# Substitutions in a nanobody against a YCII-related domain-containing protein

The target is a YCII-related domain-containing protein from Alphaproteobacteria.

Target sequence: MLFVIYGIDKPDSPIRNRLIDQHRAHMDAGPIPVVASGPLMDDQGEQMVGSIIIVDCENRRTVDQVMVDEPFNVAGLYESLTINRWHQRVGKTWGASRKRVSVKLA

Starting nanobody, numbered sequentially along the chain: QVKLEESGGGLVQAGGSLRLSCAASGRTFSLAMMGWFRQTPGKERELVAVIMVKEGVTHYADSVKGRFTISRDNAKSTVYLQMNSLKPEDTAVYYCAALEYPSVGFYWGPGTQVTVSS

Backbone model:
Amino acid sequence: MLFVIYGIDKPDSPIRNRLIDQHRAHMDAGPIPVVASGPLMDDQGEQMVGSIIIVDCENRRTVDQVMVDEPFNVAGLYESLTINRWHQRVGKTWGASRKRVSVKLA
Amino acid sequence: QVKLEESGGGLVQAGGSLRLSCAASGRTFSLAMMGWFRQTPGKERELVAVIMVKEGVTHYADSVKGRFTISRDNAKSTVYLQMNSLKPEDTAVYYCAALEYPSVGFYWGPGTQVTVSS
Repeated sequence: MLFVIYGIDKPDSPIRNRLIDQHRAHMDAGPIPVVASGPLMDDQGEQMVGSIIIVDCENRRTVDQVMVDEPFNVAGLYESLTINRWHQRVGKTWGASRKRVSVKLA
Repeated sequence: QVKLEESGGGLVQAGGSLRLSCAASGRTFSLAMMGWFRQTPGKERELVAVIMVKEGVTHYADSVKGRFTISRDNAKSTVYLQMNSLKPEDTAVYYCAALEYPSVGFYWGPGTQVTVSS
């Protein structure tokens, strides 16, 4: 079962840059497998403006628990944060995402 | 290691005030964020307030915004939570929390009881 965590950053927040390492560590060490994740970018590809994180989890309660003490969420990075169950209907997203090579954005 | 100690909890009448303190000791050099969570029996721990140690940026849960104020002592690794206009629903164990690079997750204090009577 897949859930999409979709966050939009507050404008001009320093939090993403300050806590990116703690955010990555939290999601990597957490009890739920991350299937895909990365920053949302502006149309110019210059600024990070949000997050999309897709997790493999059996229920919403476990996803909510992971987000309770997630560093970006705790620090108030997000102007909005939504979590929805997602049905992947098409493709192997990983194959397409591989070509972006921007996986190690700092 | 980071060690956290809370103080300032107790019993107070509704509409009253309390001030919580949390002192961090140990490897405090790389603290990024400090604050408080709270928990009532049978419920999950919830955010109350945090402060970014270097930047001074604060974040509050909606339920406490305007009533609680988090602050930091610049000379010490200590944060304070001023709790005004207390309500019975603020009754909980308050846990100090700290986020430190490169640790995974928060360090937690042992907690302090806050009881607000009507």

Every structure and change in binding described here is computed rather than measured.

## CDR1, CDR2 and the target's helices

Introduced into the binder, alanine 32 to isoleucine gives a predicted affinity that is about the same. Ala32, in CDR1, only grazes the target's Leu19 and Gln22. Isoleucine packs against Gln22, but the binder's Tyr101 loses the target's Asp21, perhaps cancelling the gain. The starting design remains the running best.

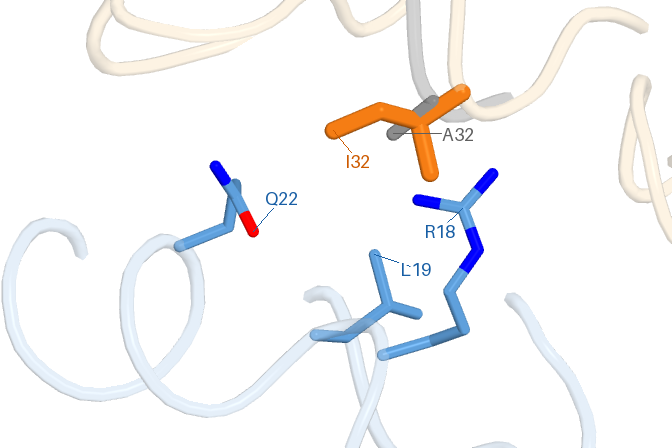
Alanine 32 to isoleucine near the target's Arg18, Leu19 and Gln22, with the old side chain gray, the new one orange and target residues blue. The close-ups each come from a single predicted structure, whose polar contacts are dashed; the text counts only contacts that most of the models share.

The next candidate changes methionine 33 to tyrosine and valine 50 to phenylalanine. It is predicted to be a much weaker binder. Met33 (CDR1) and Val50 (CDR2) both pack on the target's Val74, and Met33 also reaches Leu19 and Ala75. The candidate has no reliable pose, possibly because the rings crowd this hydrophobic patch.

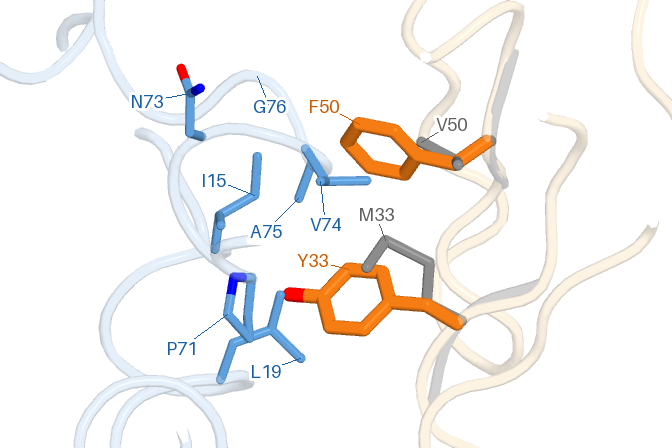
Methionine 33 to tyrosine and valine 50 to phenylalanine, overlaid on the earlier pose near the target's Leu19, Val74 and Ala75.

## CDR3 and CDR2, from the target's Asp69 to Arg18

The phenylalanine 106 to tyrosine mutant is expected to bind more avidly than the running best. Phe106, in CDR3, packs on the target's Asp69 and Val74. Tyrosine gives up Val74 but keeps Asp69 and hydrogen-bonds to its backbone, presumably through the added hydroxyl. Elsewhere, the binder's Phe37 gains packing on Asp69 and its Ser103 a backbone hydrogen bond to the target's Gln22, while its Tyr101 leaves Asp21. This candidate becomes the running best.

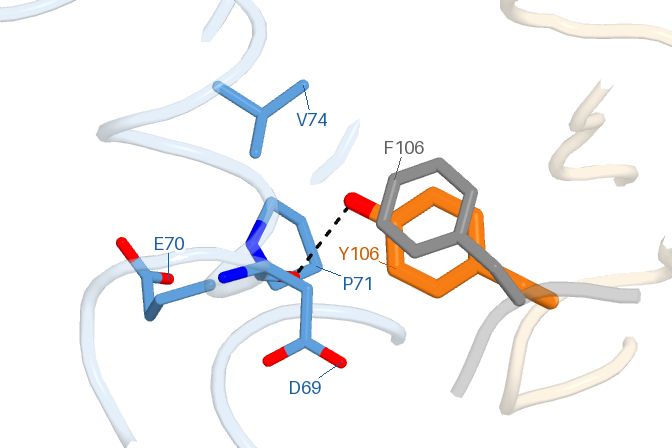
Phenylalanine 106 to tyrosine beside the target's Asp69 and Val74.

Together, glutamate 55 to leucine in CDR2 and tyrosine 101 to serine in CDR3 sharply weaken predicted binding. Glu55 packs on the target's Pro14 and Arg18 and forms a salt bridge with Arg18, which leucine cannot do. Tyr101 hydrogen-bonds to the target backbone at Arg18 and Leu19 and packs on Arg18 and Gln22. No dependable pose emerges, and either substitution could be responsible.

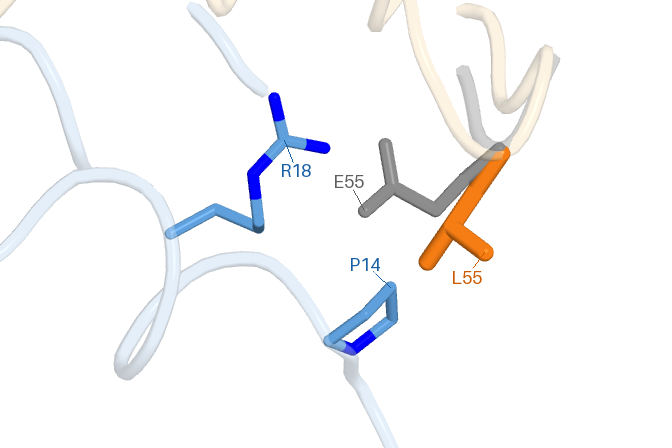
Glutamate 55 to leucine, overlaid on the earlier pose by the target's Pro14 and Arg18.

Introduced into the binder, tyrosine 106 to leucine gives a severely compromised predicted affinity. Leucine has neither the ring that lies against the target's Asp69 nor a group to bond with its backbone, and the complex cannot be modelled confidently. Hydrophobicity alone seems insufficient here.

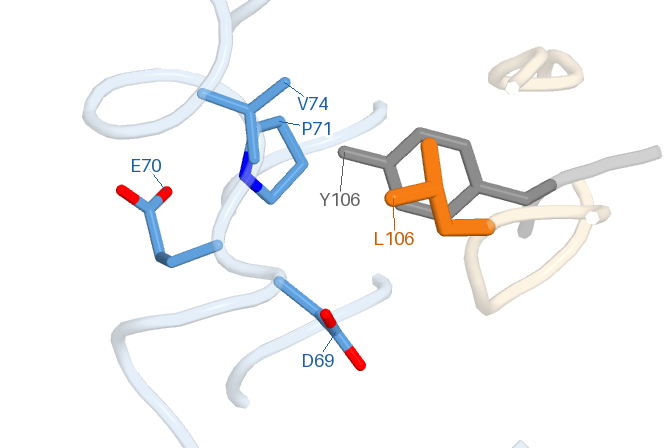
Tyrosine 106 to leucine near the target's Asp69 and Pro71.

The leucine 99 to methionine variant is built from the running best and is predicted to be far weaker. Leu99, in CDR3, packs on the target's Gln22 and Pro71. Methionine is similarly nonpolar yet yields no trustworthy pose, suggesting that leucine's branched shape matters.

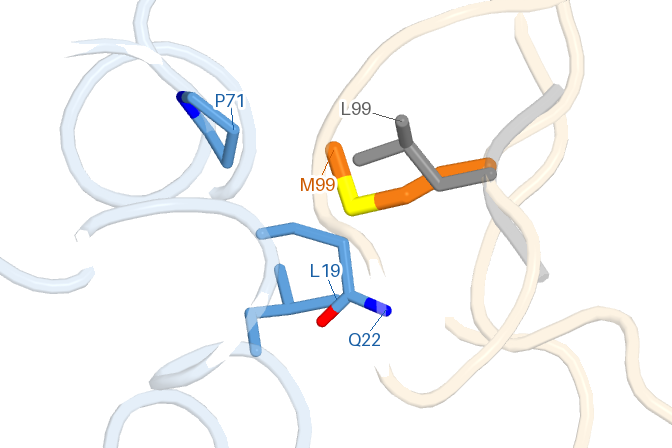
Leucine 99 to methionine, overlaid on the earlier pose by the target's Leu19, Gln22 and Pro71.

A mutant with lysine 54 to histidine and glutamate 100 to threonine is expected to bind much less avidly. Lys54, in CDR2, just brushes the target's Arg18, while Glu100, in CDR3, makes a backbone hydrogen bond to the target's Gln22. Threonine could in principle keep that bond, so the contacts do not explain why the pose becomes uncertain.

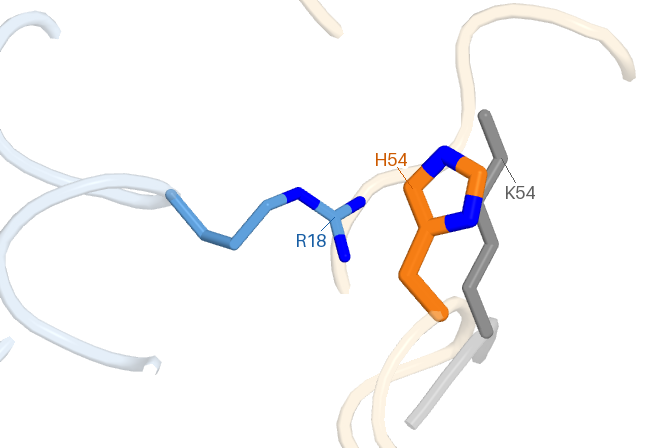
Lysine 54 to histidine, overlaid on the earlier pose near the target's Arg18.

On its own, tyrosine 101 to serine leaves predicted binding about as it is, and the running best stands. Serine gives up the tyrosine's hydrogen bonds and packing, only skimming the target's Arg18 and Gln22. Those contacts appear dispensable, which points to the Glu55 substitution as the likelier cause of the earlier pair's loss.

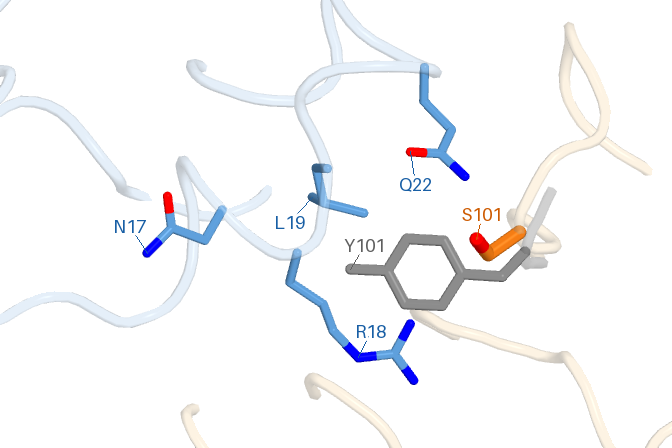
Tyrosine 101 to serine near the target's Arg18, Leu19 and Gln22.

## Around the target's Arg18 and Val74

Introduced together, glutamate 55 to tyrosine and histidine 59 to asparagine give a greatly reduced predicted affinity. His59, in CDR2, hydrogen-bonds to the backbone of the target's Val74 and packs on Ala75 and Gly76. Asparagine is polar but lacks the ring, and tyrosine cannot form the salt bridge to the target's Arg18. Either change might account for the unreliable pose.

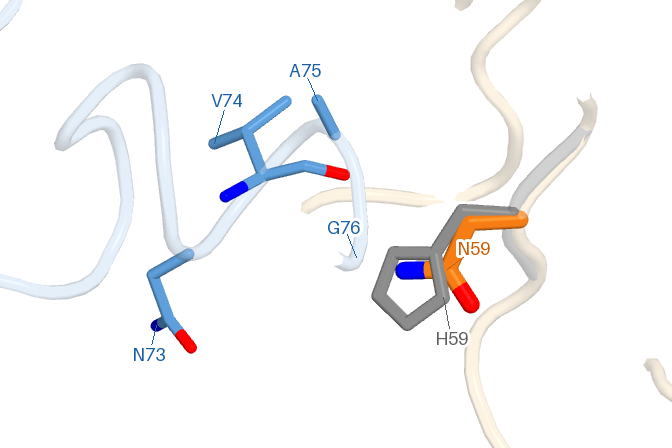
Histidine 59 to asparagine, overlaid on the earlier pose by the target's Val74, Ala75 and Gly76.

The candidate with alanine 32 to tyrosine and histidine 59 to phenylalanine is predicted to be much the weaker binder. Phenylalanine retains a ring but cannot hydrogen-bond to the target's Val74. Tyrosine adds bulk where Ala32 scarcely meets the target's Arg18 and Leu19. With no convincing pose, the two effects cannot be separated.

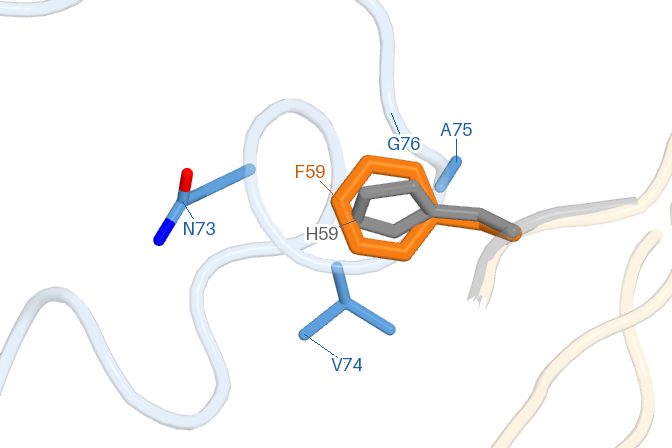
Histidine 59 to phenylalanine, overlaid on the earlier pose by the target's Val74, Ala75 and Gly76.

The lysine 54 to arginine mutant is expected to bind far less avidly than the running best. The charge is unchanged and Lys54 hardly touches the target's Arg18, yet no firm pose is found. The contacts offer no explanation, a reminder that a conservative substitution at the rim can still be costly.

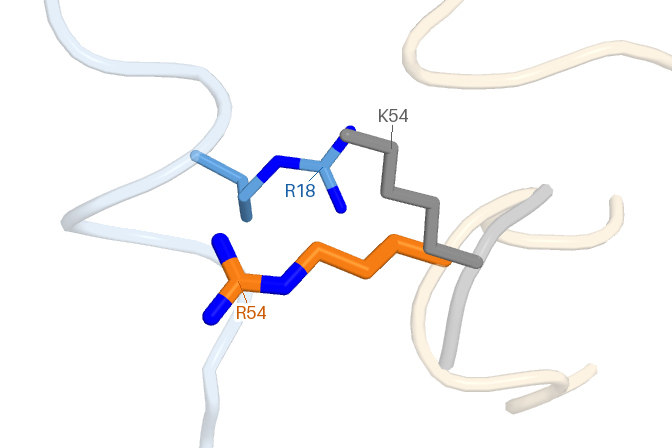
Lysine 54 to arginine, overlaid on the earlier pose near the target's Arg18.

In combination, glutamate 55 to tyrosine and leucine 99 to phenylalanine greatly weaken modelled binding. The first removes the charge facing the target's Arg18, and the second puts a rigid ring where leucine fits against the target's Gln22 and Pro71. Either could leave the pose as uncertain as it is.

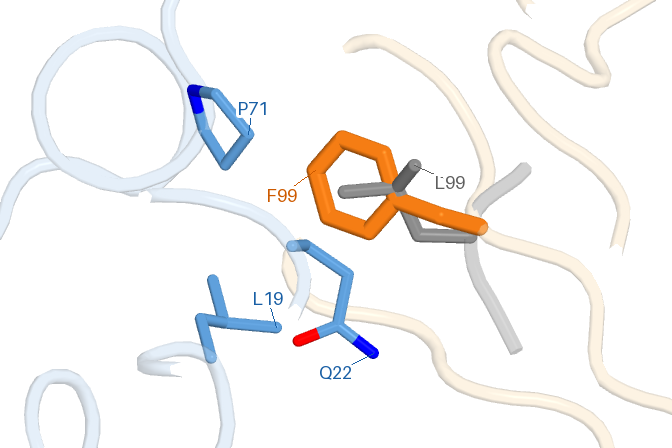
Leucine 99 to phenylalanine near the target's Leu19, Gln22 and Pro71.

Introduced into the binder, leucine 31 to glutamate and glutamate 55 to tryptophan give a far lower predicted affinity. Leu31, in CDR1, lightly touches the target's Arg18, so an acid remains nearby in principle. No credible pose results, however, suggesting that Glu31 cannot stand in for the lost salt bridge, or is itself disruptive.

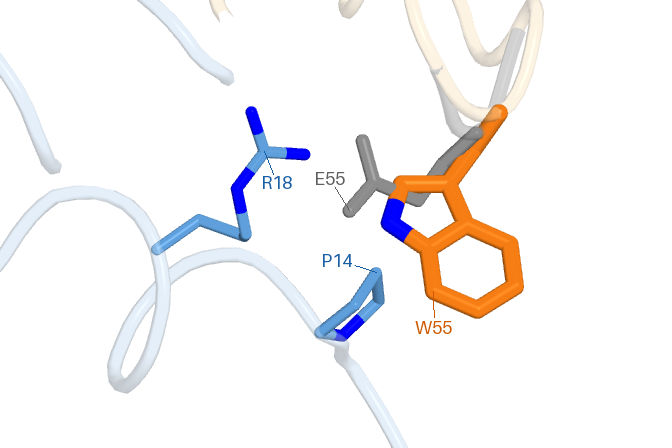
Glutamate 55 to tryptophan, overlaid on the earlier pose by the target's Pro14 and Arg18.

A variant with alanine 32 to tryptophan and histidine 59 to leucine is built from the running best and is predicted to be far weaker. Tryptophan may be too large for the space by the target's Arg18 and Leu19, and leucine cannot bond to the target's Val74 backbone. The binder is not placed with confidence, and neither substitution can be singled out.

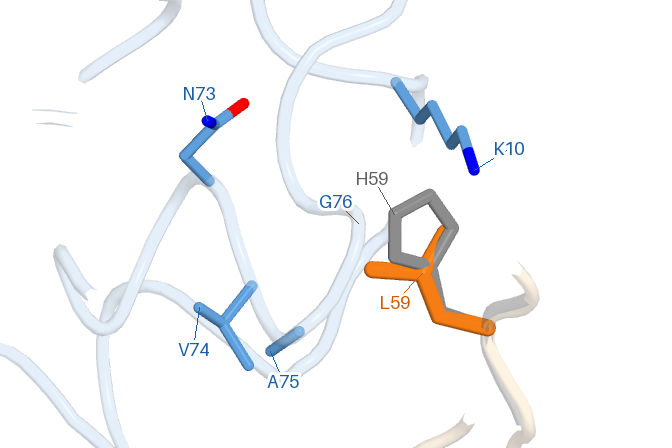
Histidine 59 to leucine, overlaid on the earlier pose near the target's Val74, Ala75 and Gly76.

The glutamate 55 to arginine mutant is expected to bind much less avidly. The binder adopts a different pose, in which Arg55 packs on the target's Val68 and Asp69 and forms a salt bridge with Asp69. Reversing the charge probably repels the target's Arg18, and the new salt bridge does not make up for the original arrangement.

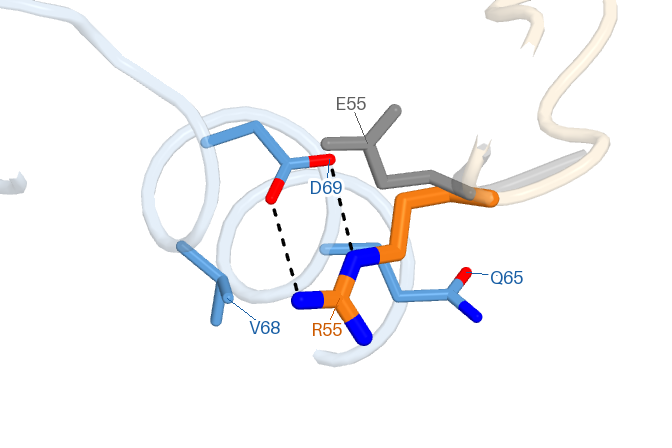
Glutamate 55 to arginine near the target's Gln65, Val68 and Asp69, with the old binder laid onto the new pose.

## The loops beside the target's Arg18 and Gln22

Together, leucine 31 to isoleucine in CDR1 and tyrosine 101 to proline in CDR3 strengthen predicted binding. Ile31, like leucine, only grazes the target's Arg18. Pro101 gives up the tyrosine's bonds and packing and merely brushes Arg18 and Gln22, but the binder's Leu99 gains contact with the target's Leu19. Proline may stiffen CDR3 in a useful shape, though neither substitution is tested alone. Both carry forward into the new running best.

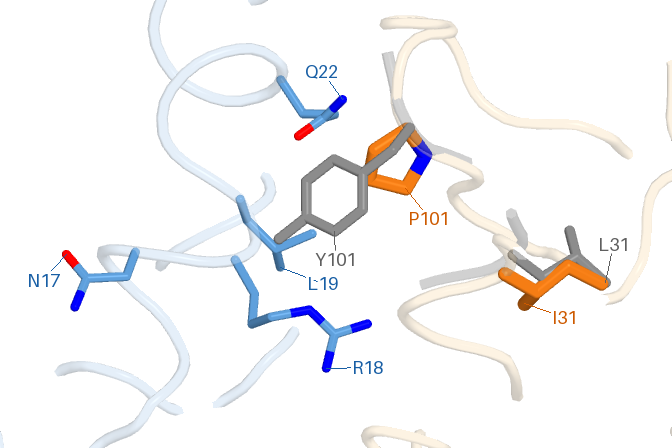
Tyrosine 101 to proline and leucine 31 to isoleucine near the target's Arg18, Leu19 and Gln22.

Introduced into the binder, proline 102 to asparagine gives a predicted affinity that is compromised. Pro102 barely reaches the target's Gln22, and asparagine makes no lasting contact. The losses lie elsewhere: the binder's Met52 leaves the target's Ile15, Leu99 leaves Leu19, and Ser103 loses its backbone bond to Gln22. This proline probably helps by shaping CDR3.

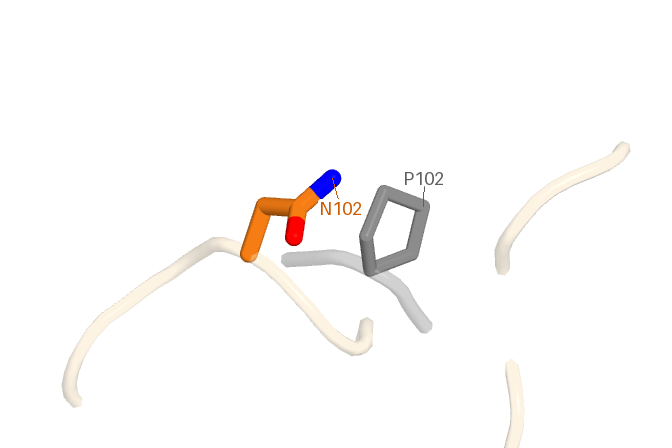
Proline 102 to asparagine, with no target residue close enough to be drawn.

The candidate with glutamate 55 to tryptophan and proline 101 to glutamine is predicted to be a far weaker binder. It removes the salt bridge to the target's Arg18 and may loosen CDR3, and its pose is unreliable. Since position 101 has tolerated serine, the Glu55 substitution is the likelier cause.

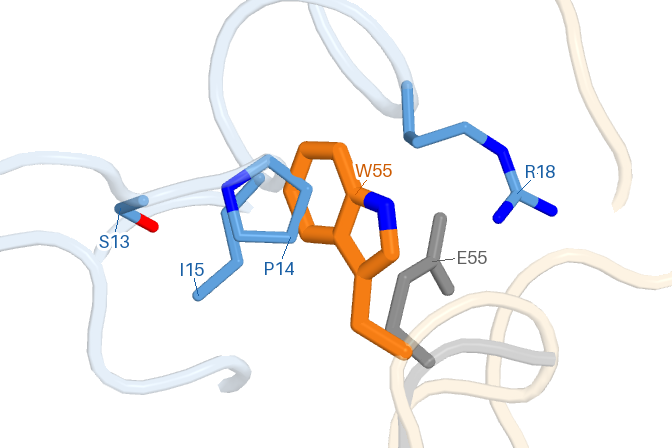
Glutamate 55 to tryptophan, overlaid on the earlier pose by the target's Pro14, Ile15 and Arg18.

A mutant with glutamate 55 to glycine and valine 104 to phenylalanine is expected to bind far less avidly. Glycine removes the side chain that meets the target's Pro14 and Arg18. Val104, in CDR3, packs on the target's Asp21 and Ala25, where a ring may not fit. No secure pose emerges, and both could contribute.

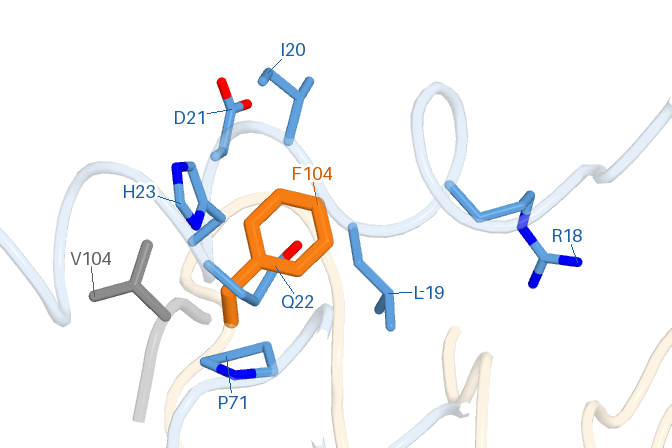
Valine 104 to phenylalanine, overlaid on the earlier pose near the target's Asp21 and Gln22.

## What the target wants

The best design overall carries leucine 31 to isoleucine, tyrosine 101 to proline and phenylalanine 106 to tyrosine. It is predicted to bind better than the starting nanobody, with a confidently modelled interface.

Final sequence: QVKLEESGGGLVQAGGSLRLSCAASGRTFSIAMMGWFRQTPGKERELVAVIMVKEGVTHYADSVKGRFTISRDNAKSTVYLQMNSLKPEDTAVYYCAALEPPSVGYYWGPGTQVTVSS

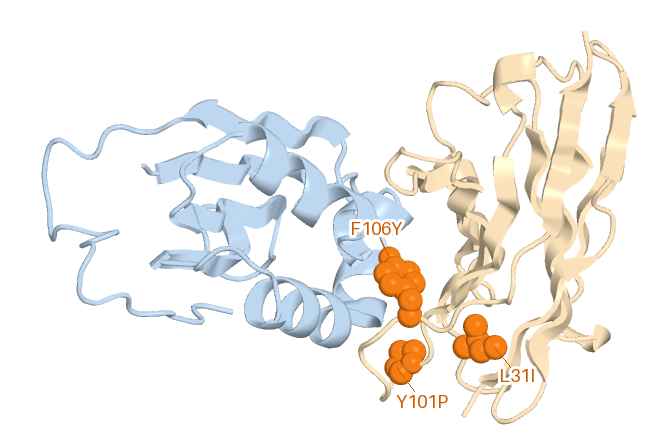
The final complex, with the target pale blue, the binder pale orange and side chains that differ from the start as orange spheres.

The predictions favor a hydrophobic cradle for the target's Val74, formed by the binder's Met33, Phe37, Leu47 and Val50, with the binder's Met52 covering the target's Ile15, Arg18 and Leu19. Around these, they favor specific polar partners: the binder's Glu55 for the target's Arg18, Tyr106 and framework Arg45 for Asp69, and His59 for the backbone of Val74 and Gly76. The case for His59 rests on its contacts and on paired substitutions only.

In CDR3, the predictions favor branched Leu99 against the target's Leu19, Gln22 and Pro71, and a proline at binder position 102, apparently to hold the loop. Position 101 needs no large side chain.

They disfavor replacing Glu55, as every candidate that does so fares far worse, and also leucine at 106, methionine at 99 and arginine at 54. New aromatic rings at binder positions 32, 33, 50, 99 and 104 look risky too, although each is tested only alongside another substitution.